# Mutating a minibinder against an AsnC-type protein

The target is an AsnC-type helix-turn-helix domain-containing protein from Gammaproteobacteria. The site comprises a helix, a neighboring strand and the loop residues flanking that strand.

Target sequence: MDKFDQQIISRLQQNARASLAAIGRDIGLSRSAVAERIQRLEARGIIQGYTLKLAENGRQAVQAYFQLSFSPFKLDELLPAIQAIPELRSGHALSGEVDLILFAETDSMERLNQIRRELEQLPDLKRLLTCPVLQSISP

Starting 64-residue minibinder: GPTEEDRRYATVYRLMFQAYRLGILSYLAQEIGGKPEVVVARSNASDQEEFERLLQEMRDLLAQ

Co-folded model of the target and the binder:
Amino acid sequence: MDKFDQQIISRLQQNARASLAAIGRDIGLSRSAVAERIQRLEARGIIQGYTLKLAENGRQAVQAYFQLSFSPFKLDELLPAIQAIPELRSGHALSGEVDLILFAETDSMERLNQIRRELEQLPDLKRLLTCPVLQSISP
Amino acid sequence: GPTEEDRRYATVYRLMFQAYRLGILSYLAQEIGGKPEVVVARSNASDQEEFERLLQEMRDLLAQ
């Protein structure tokens, strides 16, 4: 990935609807050169997709983080159950006392608790913290 | 569908937001084999009576 690719990605991160011609003028490439580079970035999986930032009132109403600790922690054994819960938008295995942090977006507080009950059944679970998101920031 | 337990816990989560507006940070914690408990991580509440009322209400819902 060269300097032009990095500049294209930066522009798209600021505005994914920016015209390719405008990006080209900004960085010194033709519209077709920008289009070709974007196609390659998508084909190579460097650009995996596009998404929306929504105002808080336009997103699912309920967000929470689950912090999980296991004894032992065997991520490969946990993944099928985690991946079966569509509201779990992202997750990270961590190097501290919390082994796994999961981010959930749900339509209701009741559904959030259903997910907590499902996570409660994970094998070798030692501790589960449920942390509703009280306020979001957009850095 | 949601169970009666899910509705009680949903109420607890809503009370956590109300507590936050009073300066109280809380989360739900559980150990394997134990019942979930509300943990107060930090409190700057100026209204001690309302803080104690909210905390007790959450604990009562969890004790069902």
């Amino acid at each position: 990935m060269d300097k032009f690719d990095q500049q294209i990605i930066s522009r798209l991160q600021q505005n994914a609807r920016a015209s390719l011609a405008a990006i080209g003028r900004d960085i010194g490439l033709s519209r077709s050169a920008v289009a070709e580079r974007i196609q390659r970035l998508e084909a190579r999986g460097i650009i995996q997709g596009y998404t929306l930032k929504l105002a808080e009132n336009g997103r699912q109403a309920v967000q929470a983080y689950f912090q999980l600790s296991f004894s032992p922690f065997k991520l490969d054994e946990l993944l099928p159950a985690i991946q079966a819960i569509p509201e779990l938008r992202s997750g990270h295995a961590l190097s501290g006392e919390v082994d796994l942090i999961l981010f959930a977006e749900t339509d209701s507080m009741e559904r959030l608790n259903q997910i907590r009950r499902e996570l409660e059944q994970l094998p070798d679970l030692k501790r589960l913290l449920t942390c509703p998101v009280l306020q979001s920031i957009s850095p | 569908g949601p169970t009666e337990e899910d509705r009680r816990y949903a109420t607890v989560y809503r009370l956590m937001f109300q507590a936050y507006r009073l300066g109280i940070l809380s989360y739900l914690a559980q150990e394997i084999g134990g019942k979930p408990e509300v943990v107060v991580a930090r409190s700057n509440a100026s209204d001690q009576e309302e803080f104690e009322r909210l905390l007790q209400e959450m604990r009562d819902l969890l004790a069902q």

The binder's first helix lies against the target helix (Met109 to Glu120) and reaches target Pro132 to Gln135. Its first strand pairs with the target strand through backbone hydrogen bonds to Leu128 and Thr130.

All structures and outcomes here are computed, not measured. Each design is compared with its parent, the best design so far.

## Y27F and L28M

For the Y27F/L28M variant, predicted binding deteriorates sharply. On the binder strand, Phe27 keeps tyrosine's contacts with target Leu129 and Cys131. Met28 retains the backbone hydrogen bond to target Thr130 but stops packing against it. That loss may matter, though the two mutations cannot be separated.

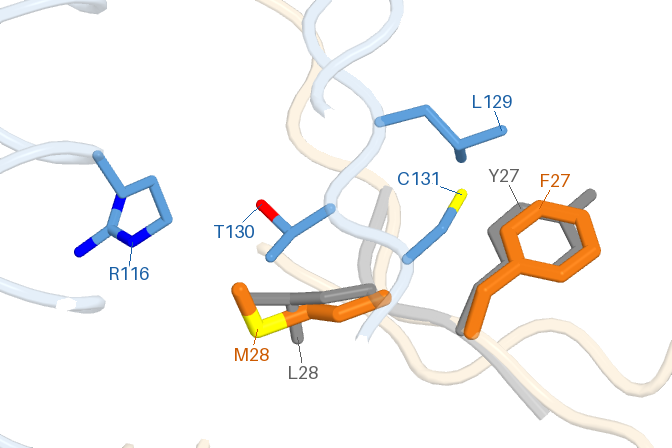
L28M and Y27F near target Arg116, Leu129, Thr130 and Cys131, with old side chains gray, new ones orange and target residues blue. Here and below, any dashes link polar atoms that lie close in one sampled model; the discussion ignores those that don't recur across predictions.

## Y27Q and A29M

For this binder, Y27Q with A29M is predicted to hinder binding severely. In the parent's strand, Tyr27 rests on target Leu129 and Cys131, while Ala29 grazes Leu128 and Leu129. The variant has no reliable bound arrangement, perhaps because polar glutamine covers that nonpolar patch poorly.

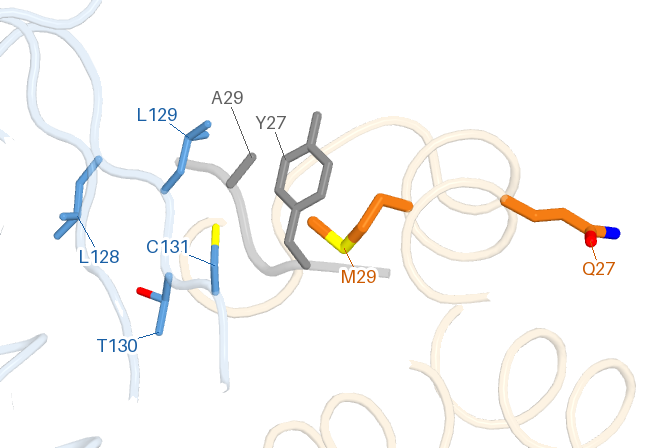
Y27Q and A29M, laid onto the parent's pose, beside target Leu128 to Cys131.

## F17W and L28M

The F17W/L28M variant shows a large predicted affinity loss. On the binder helix, the bulkier Trp17 keeps target Met109 and Leu134 but loses Pro132 and Val133. Met28 keeps target Thr130 this time and adds Arg116, so lost Thr130 packing cannot explain both L28M results. Binder Gln30 also stops packing against target Leu128.

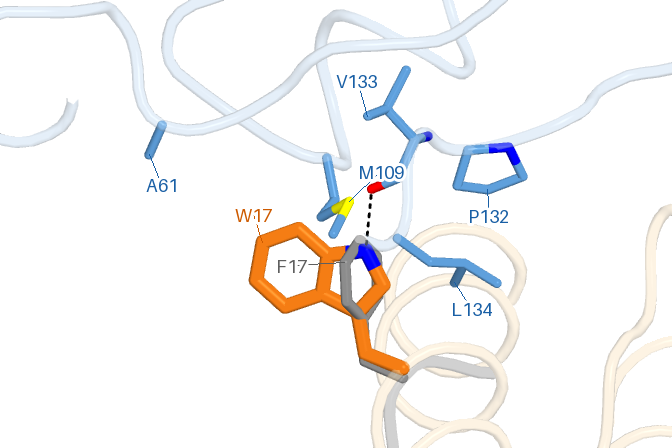
F17W among target Met109, Pro132, Val133 and Leu134.

## M16L and L28M

In terms of predicted binding, M16L with L28M is a long step backward from the parent. Helix residue 16 still meets target Pro132, while side-chain packing disappears between residue 28 and target Thr130, and between Gln30 and target Leu128. L28M is the common suspect in three poor designs, but is never tested alone.

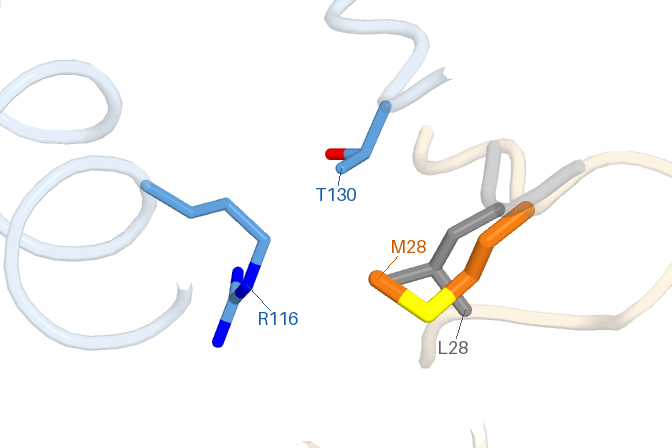
L28M beside target Arg116 and Thr130.

## G1S

The binder bearing G1S is expected to engage the target about as tightly as the parent does. Its first residue hydrogen-bonds to target Gln114 through the backbone, which serine and glycine can both do. The parent stays.

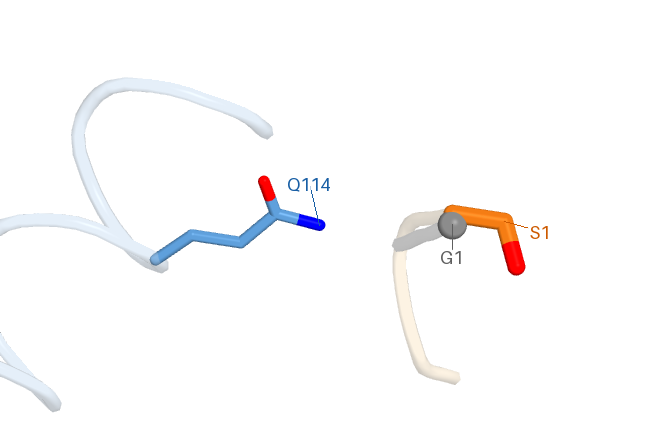
G1S beside target Gln114.

## A29R

A29R seems to help binding in the prediction. Where alanine only brushes the target strand, Arg29 packs against target Leu129. The hydrocarbon stretch of arginine probably supplies reach that a methyl group lacks. This design becomes the parent.

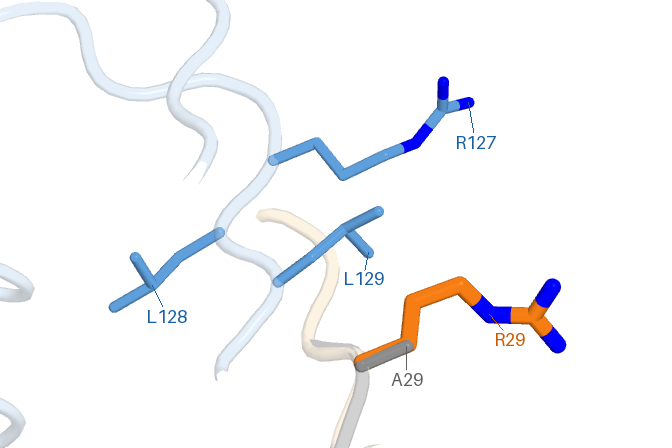
A29R beside target Arg127, Leu128 and Leu129.

## Y9Q and Y20N

For the Y9Q/Y20N variant, modelled binding deteriorates greatly. In the parent's helix, Tyr9 lies against target Asn113 and Arg116, while Tyr20 touches target Leu134 and hydrogen-bonds to Gln135. The smaller amides may be unable to replace those rings, but the variant cannot be placed confidently enough to check.

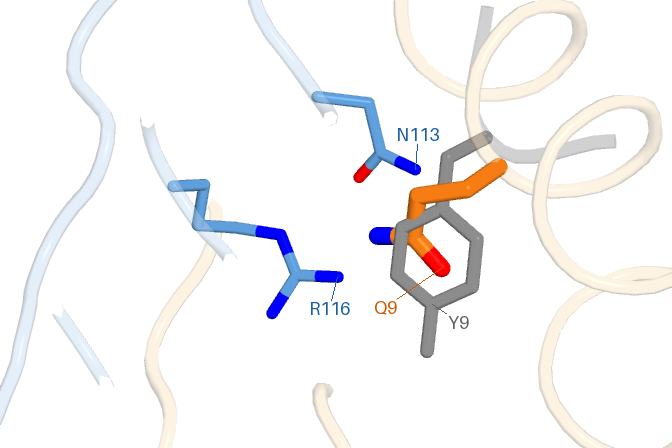
Y9Q near target Asn113 and Arg116.

## F17A and Q30Y

For this binder, F17A with Q30Y is predicted to be roughly binding-neutral. Ala17 gives up target Met109, Pro132 and Val133 and scarcely reaches Leu134. On the strand, Tyr30 trades a hydrogen bond to target Arg116 for packing against Glu120 and Leu125. A gain may be offsetting a loss. The parent is unchanged.

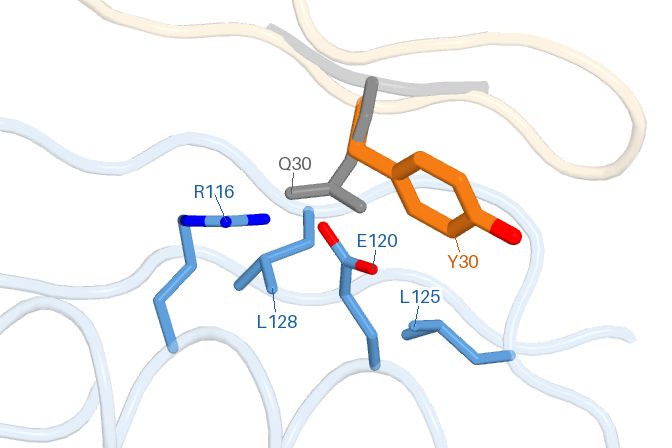
Q30Y among target Arg116, Glu120, Leu125 and Leu128.

## L28V

The L28V variant shows a predicted affinity loss. The backbone hydrogen bond to target Thr130 survives, while binder Gln30 shifts its packing from target Leu128 to Glu120. These contacts do not clearly explain why the shorter side chain does worse.

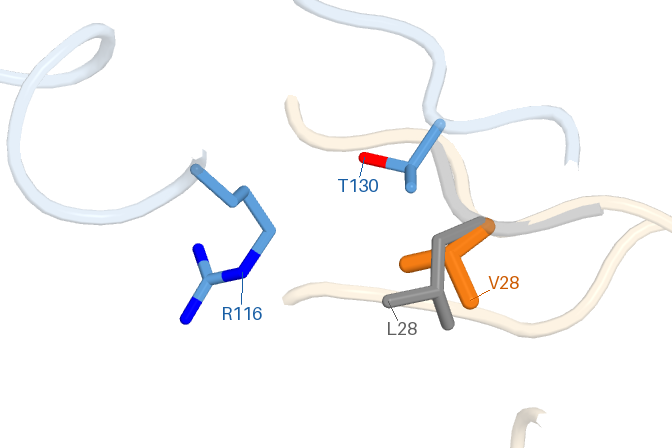
L28V beside target Arg116 and Thr130.

## Y13H and Y20I

In terms of computed binding, Y13H with Y20I is a major step backward. On the binder helix, His13 still touches target Met109, Leu112 and Asn113, but loses Thr130 and the hydrogen bond to Asn113. Ile20 keeps target Leu134 but cannot hydrogen-bond to Gln135. Tyrosine's reach and hydroxyl plausibly matter at one or both positions.

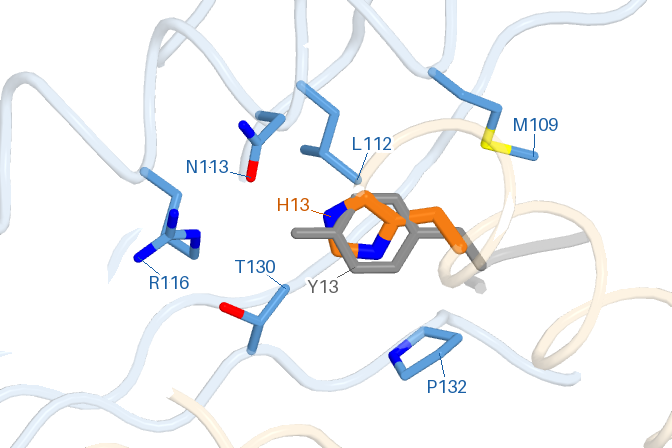
Y13H among target Met109, Leu112, Asn113 and Thr130.

## G1N

The binder bearing G1N is predicted to hold the target about as tightly as the parent does. The backbone hydrogen bond to target Gln114 again persists, suggesting that this side chain matters little. Gly1 is retained.

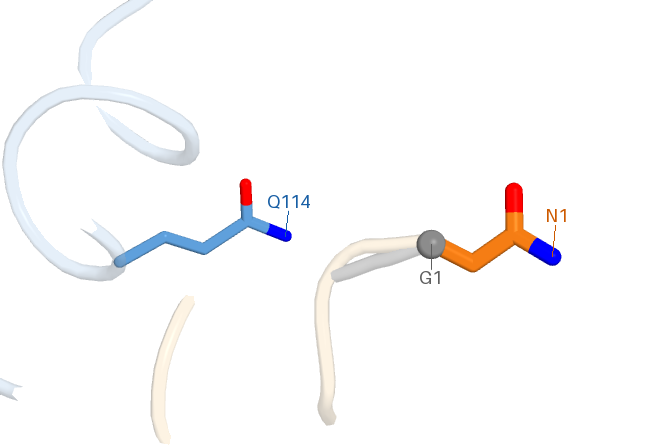
G1N beside target Gln114.

## D6S and Y13I

D6S with Y13I seems to hurt predicted binding badly. In the parent's helix, Asp6 hydrogen-bonds to target Asn113 and forms a salt bridge with Arg117, while Tyr13 spans the target's helix and strand. No dependable complex emerges. Losing the charge, the aromatic ring or both could be responsible.

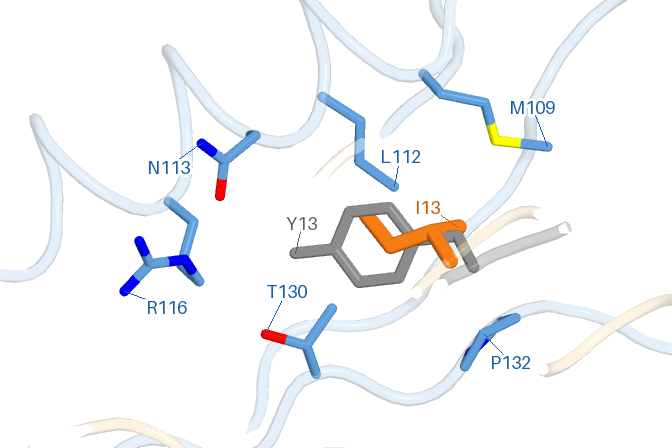
Y13I near target Met109, Leu112, Asn113 and Thr130.

## Y9V and Y27F

For the Y9V/Y27F variant, binding is expected to deteriorate markedly. Val9 touches target Asn113 but no longer reaches Arg116, while Phe27 preserves the contacts with target Leu129 and Cys131. The shortened residue 9 is a plausible cause, although Y27F has now appeared in two poor designs.

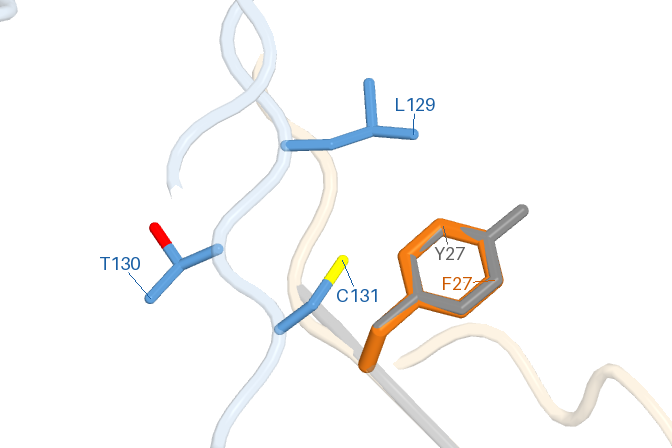
Y27F beside target Leu129, Thr130 and Cys131.

## Q30Y and I32P

For this binder, Q30Y with I32P is predicted to help binding. Tyr30 again exchanges the hydrogen bond to target Arg116 for packing against Glu120 and Leu125, while staying paired with Leu128. In the following loop, Pro32 lacks an amide hydrogen and loses the backbone bond to target Lys126, but rests against both Leu125 and Lys126. Binder Tyr13 gains a hydrogen bond to target Arg116.

Broader packing may outweigh the lost bonds, though neither mutation earns the credit alone. Both join A29R in the new parent.

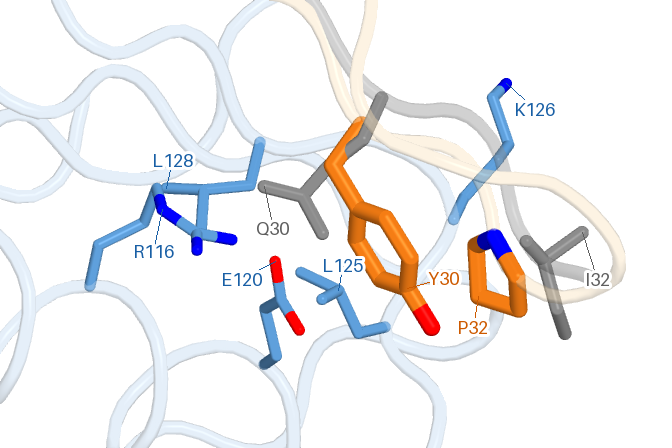
Q30Y and I32P among target Arg116, Glu120, Leu125, Lys126 and Leu128.

## L25V and P36S

The L25V/P36S variant shows roughly unchanged predicted affinity. On the strand, Val25 settles against target Leu134, which leucine only skims. Loop residue Ser36 adds a hydrogen bond to target Arg116, but binder Leu28 loses its contact with that arginine. The changes may cancel, and neither mutation is kept.

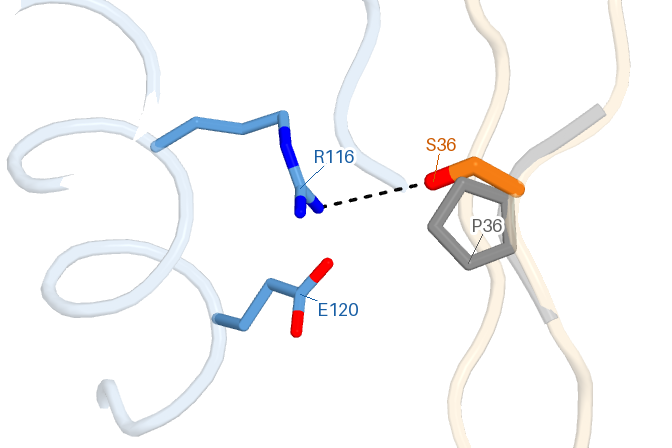
P36S near target Arg116 and Glu120.

## R14F

In terms of predicted binding, R14F is a step backward from the parent. On the binder helix, Phe14 still contacts target Met109 but forfeits the salt bridge to Glu110. Since this is the only mutation, the charge pair probably contributes.

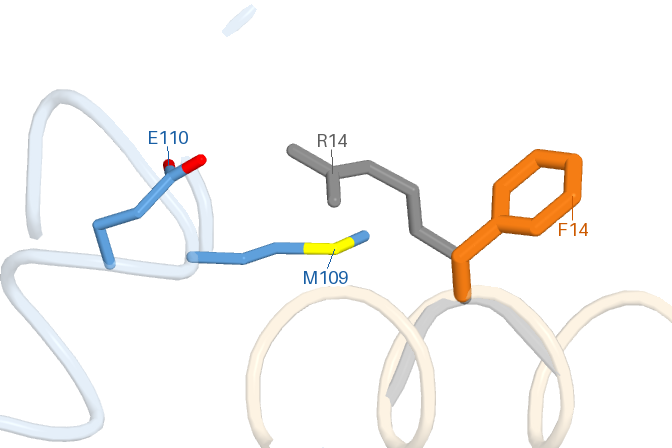
R14F beside target Met109 and Glu110.

## Y13R and E31D

The binder bearing Y13R and E31D is predicted to engage the target far less tightly than the parent does. Its placement is too uncertain to give contacts. Arginine may be ill suited to Tyr13's place beside the target's nonpolar Met109 and Leu112. Shortening loop residue Glu31 could also cost its contact with target Arg127.

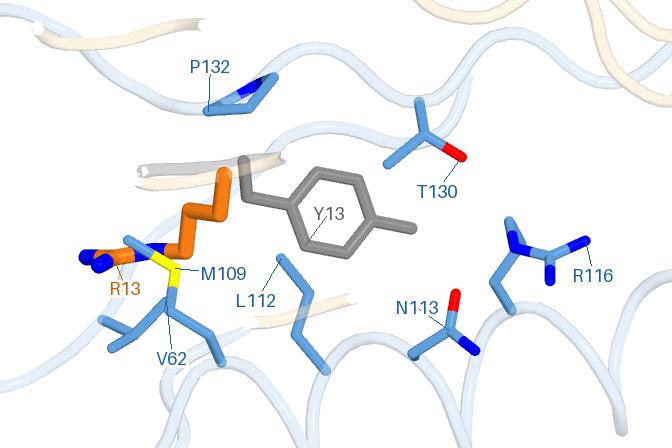
Y13R, laid onto the parent's pose, near target Met109, Leu112, Asn113 and Arg116.

## What this target wants

The best design carries A29R, Q30Y and I32P. It has a confidently modelled interface and far better predicted binding than the starting design.

Final sequence: GPTEEDRRYATVYRLMFQAYRLGILSYLRYEPGGKPEVVVARSNASDQEEFERLLQEMRDLLAQ

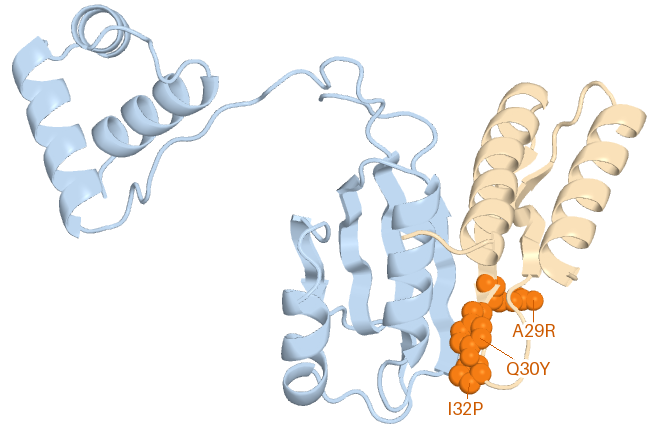
The final complex, with the target pale blue, the binder pale orange and the side chains changed by A29R, Q30Y and I32P as orange spheres.

Along the binder strand, the predictions favor backbone pairing with target Leu128 and Thr130, reinforced by side-chain packing. That means leucine at 28, a long arginine at 29 over target Leu129, and Tyr30 together with Pro32 around target Leu125. Tyr27 is best retained over target Leu129 and Cys131.

On the binder helix, they favor tyrosines at 9, 13 and 20, which combine broad rings with hydrogen-bonding ability. They also favor complementary charges: Arg14 facing target Glu110, and possibly Asp6 facing target Arg117. Of these, only Arg14 is tested alone. Phe17 covers a nonpolar patch, although its removal is tolerated alongside Q30Y, and position 1 accepts both replacements tried.

The predictions argue against shrinking the interface tyrosines, placing a charge at 13, removing the charge at 14, or replacing Leu28 with valine or, less certainly, methionine.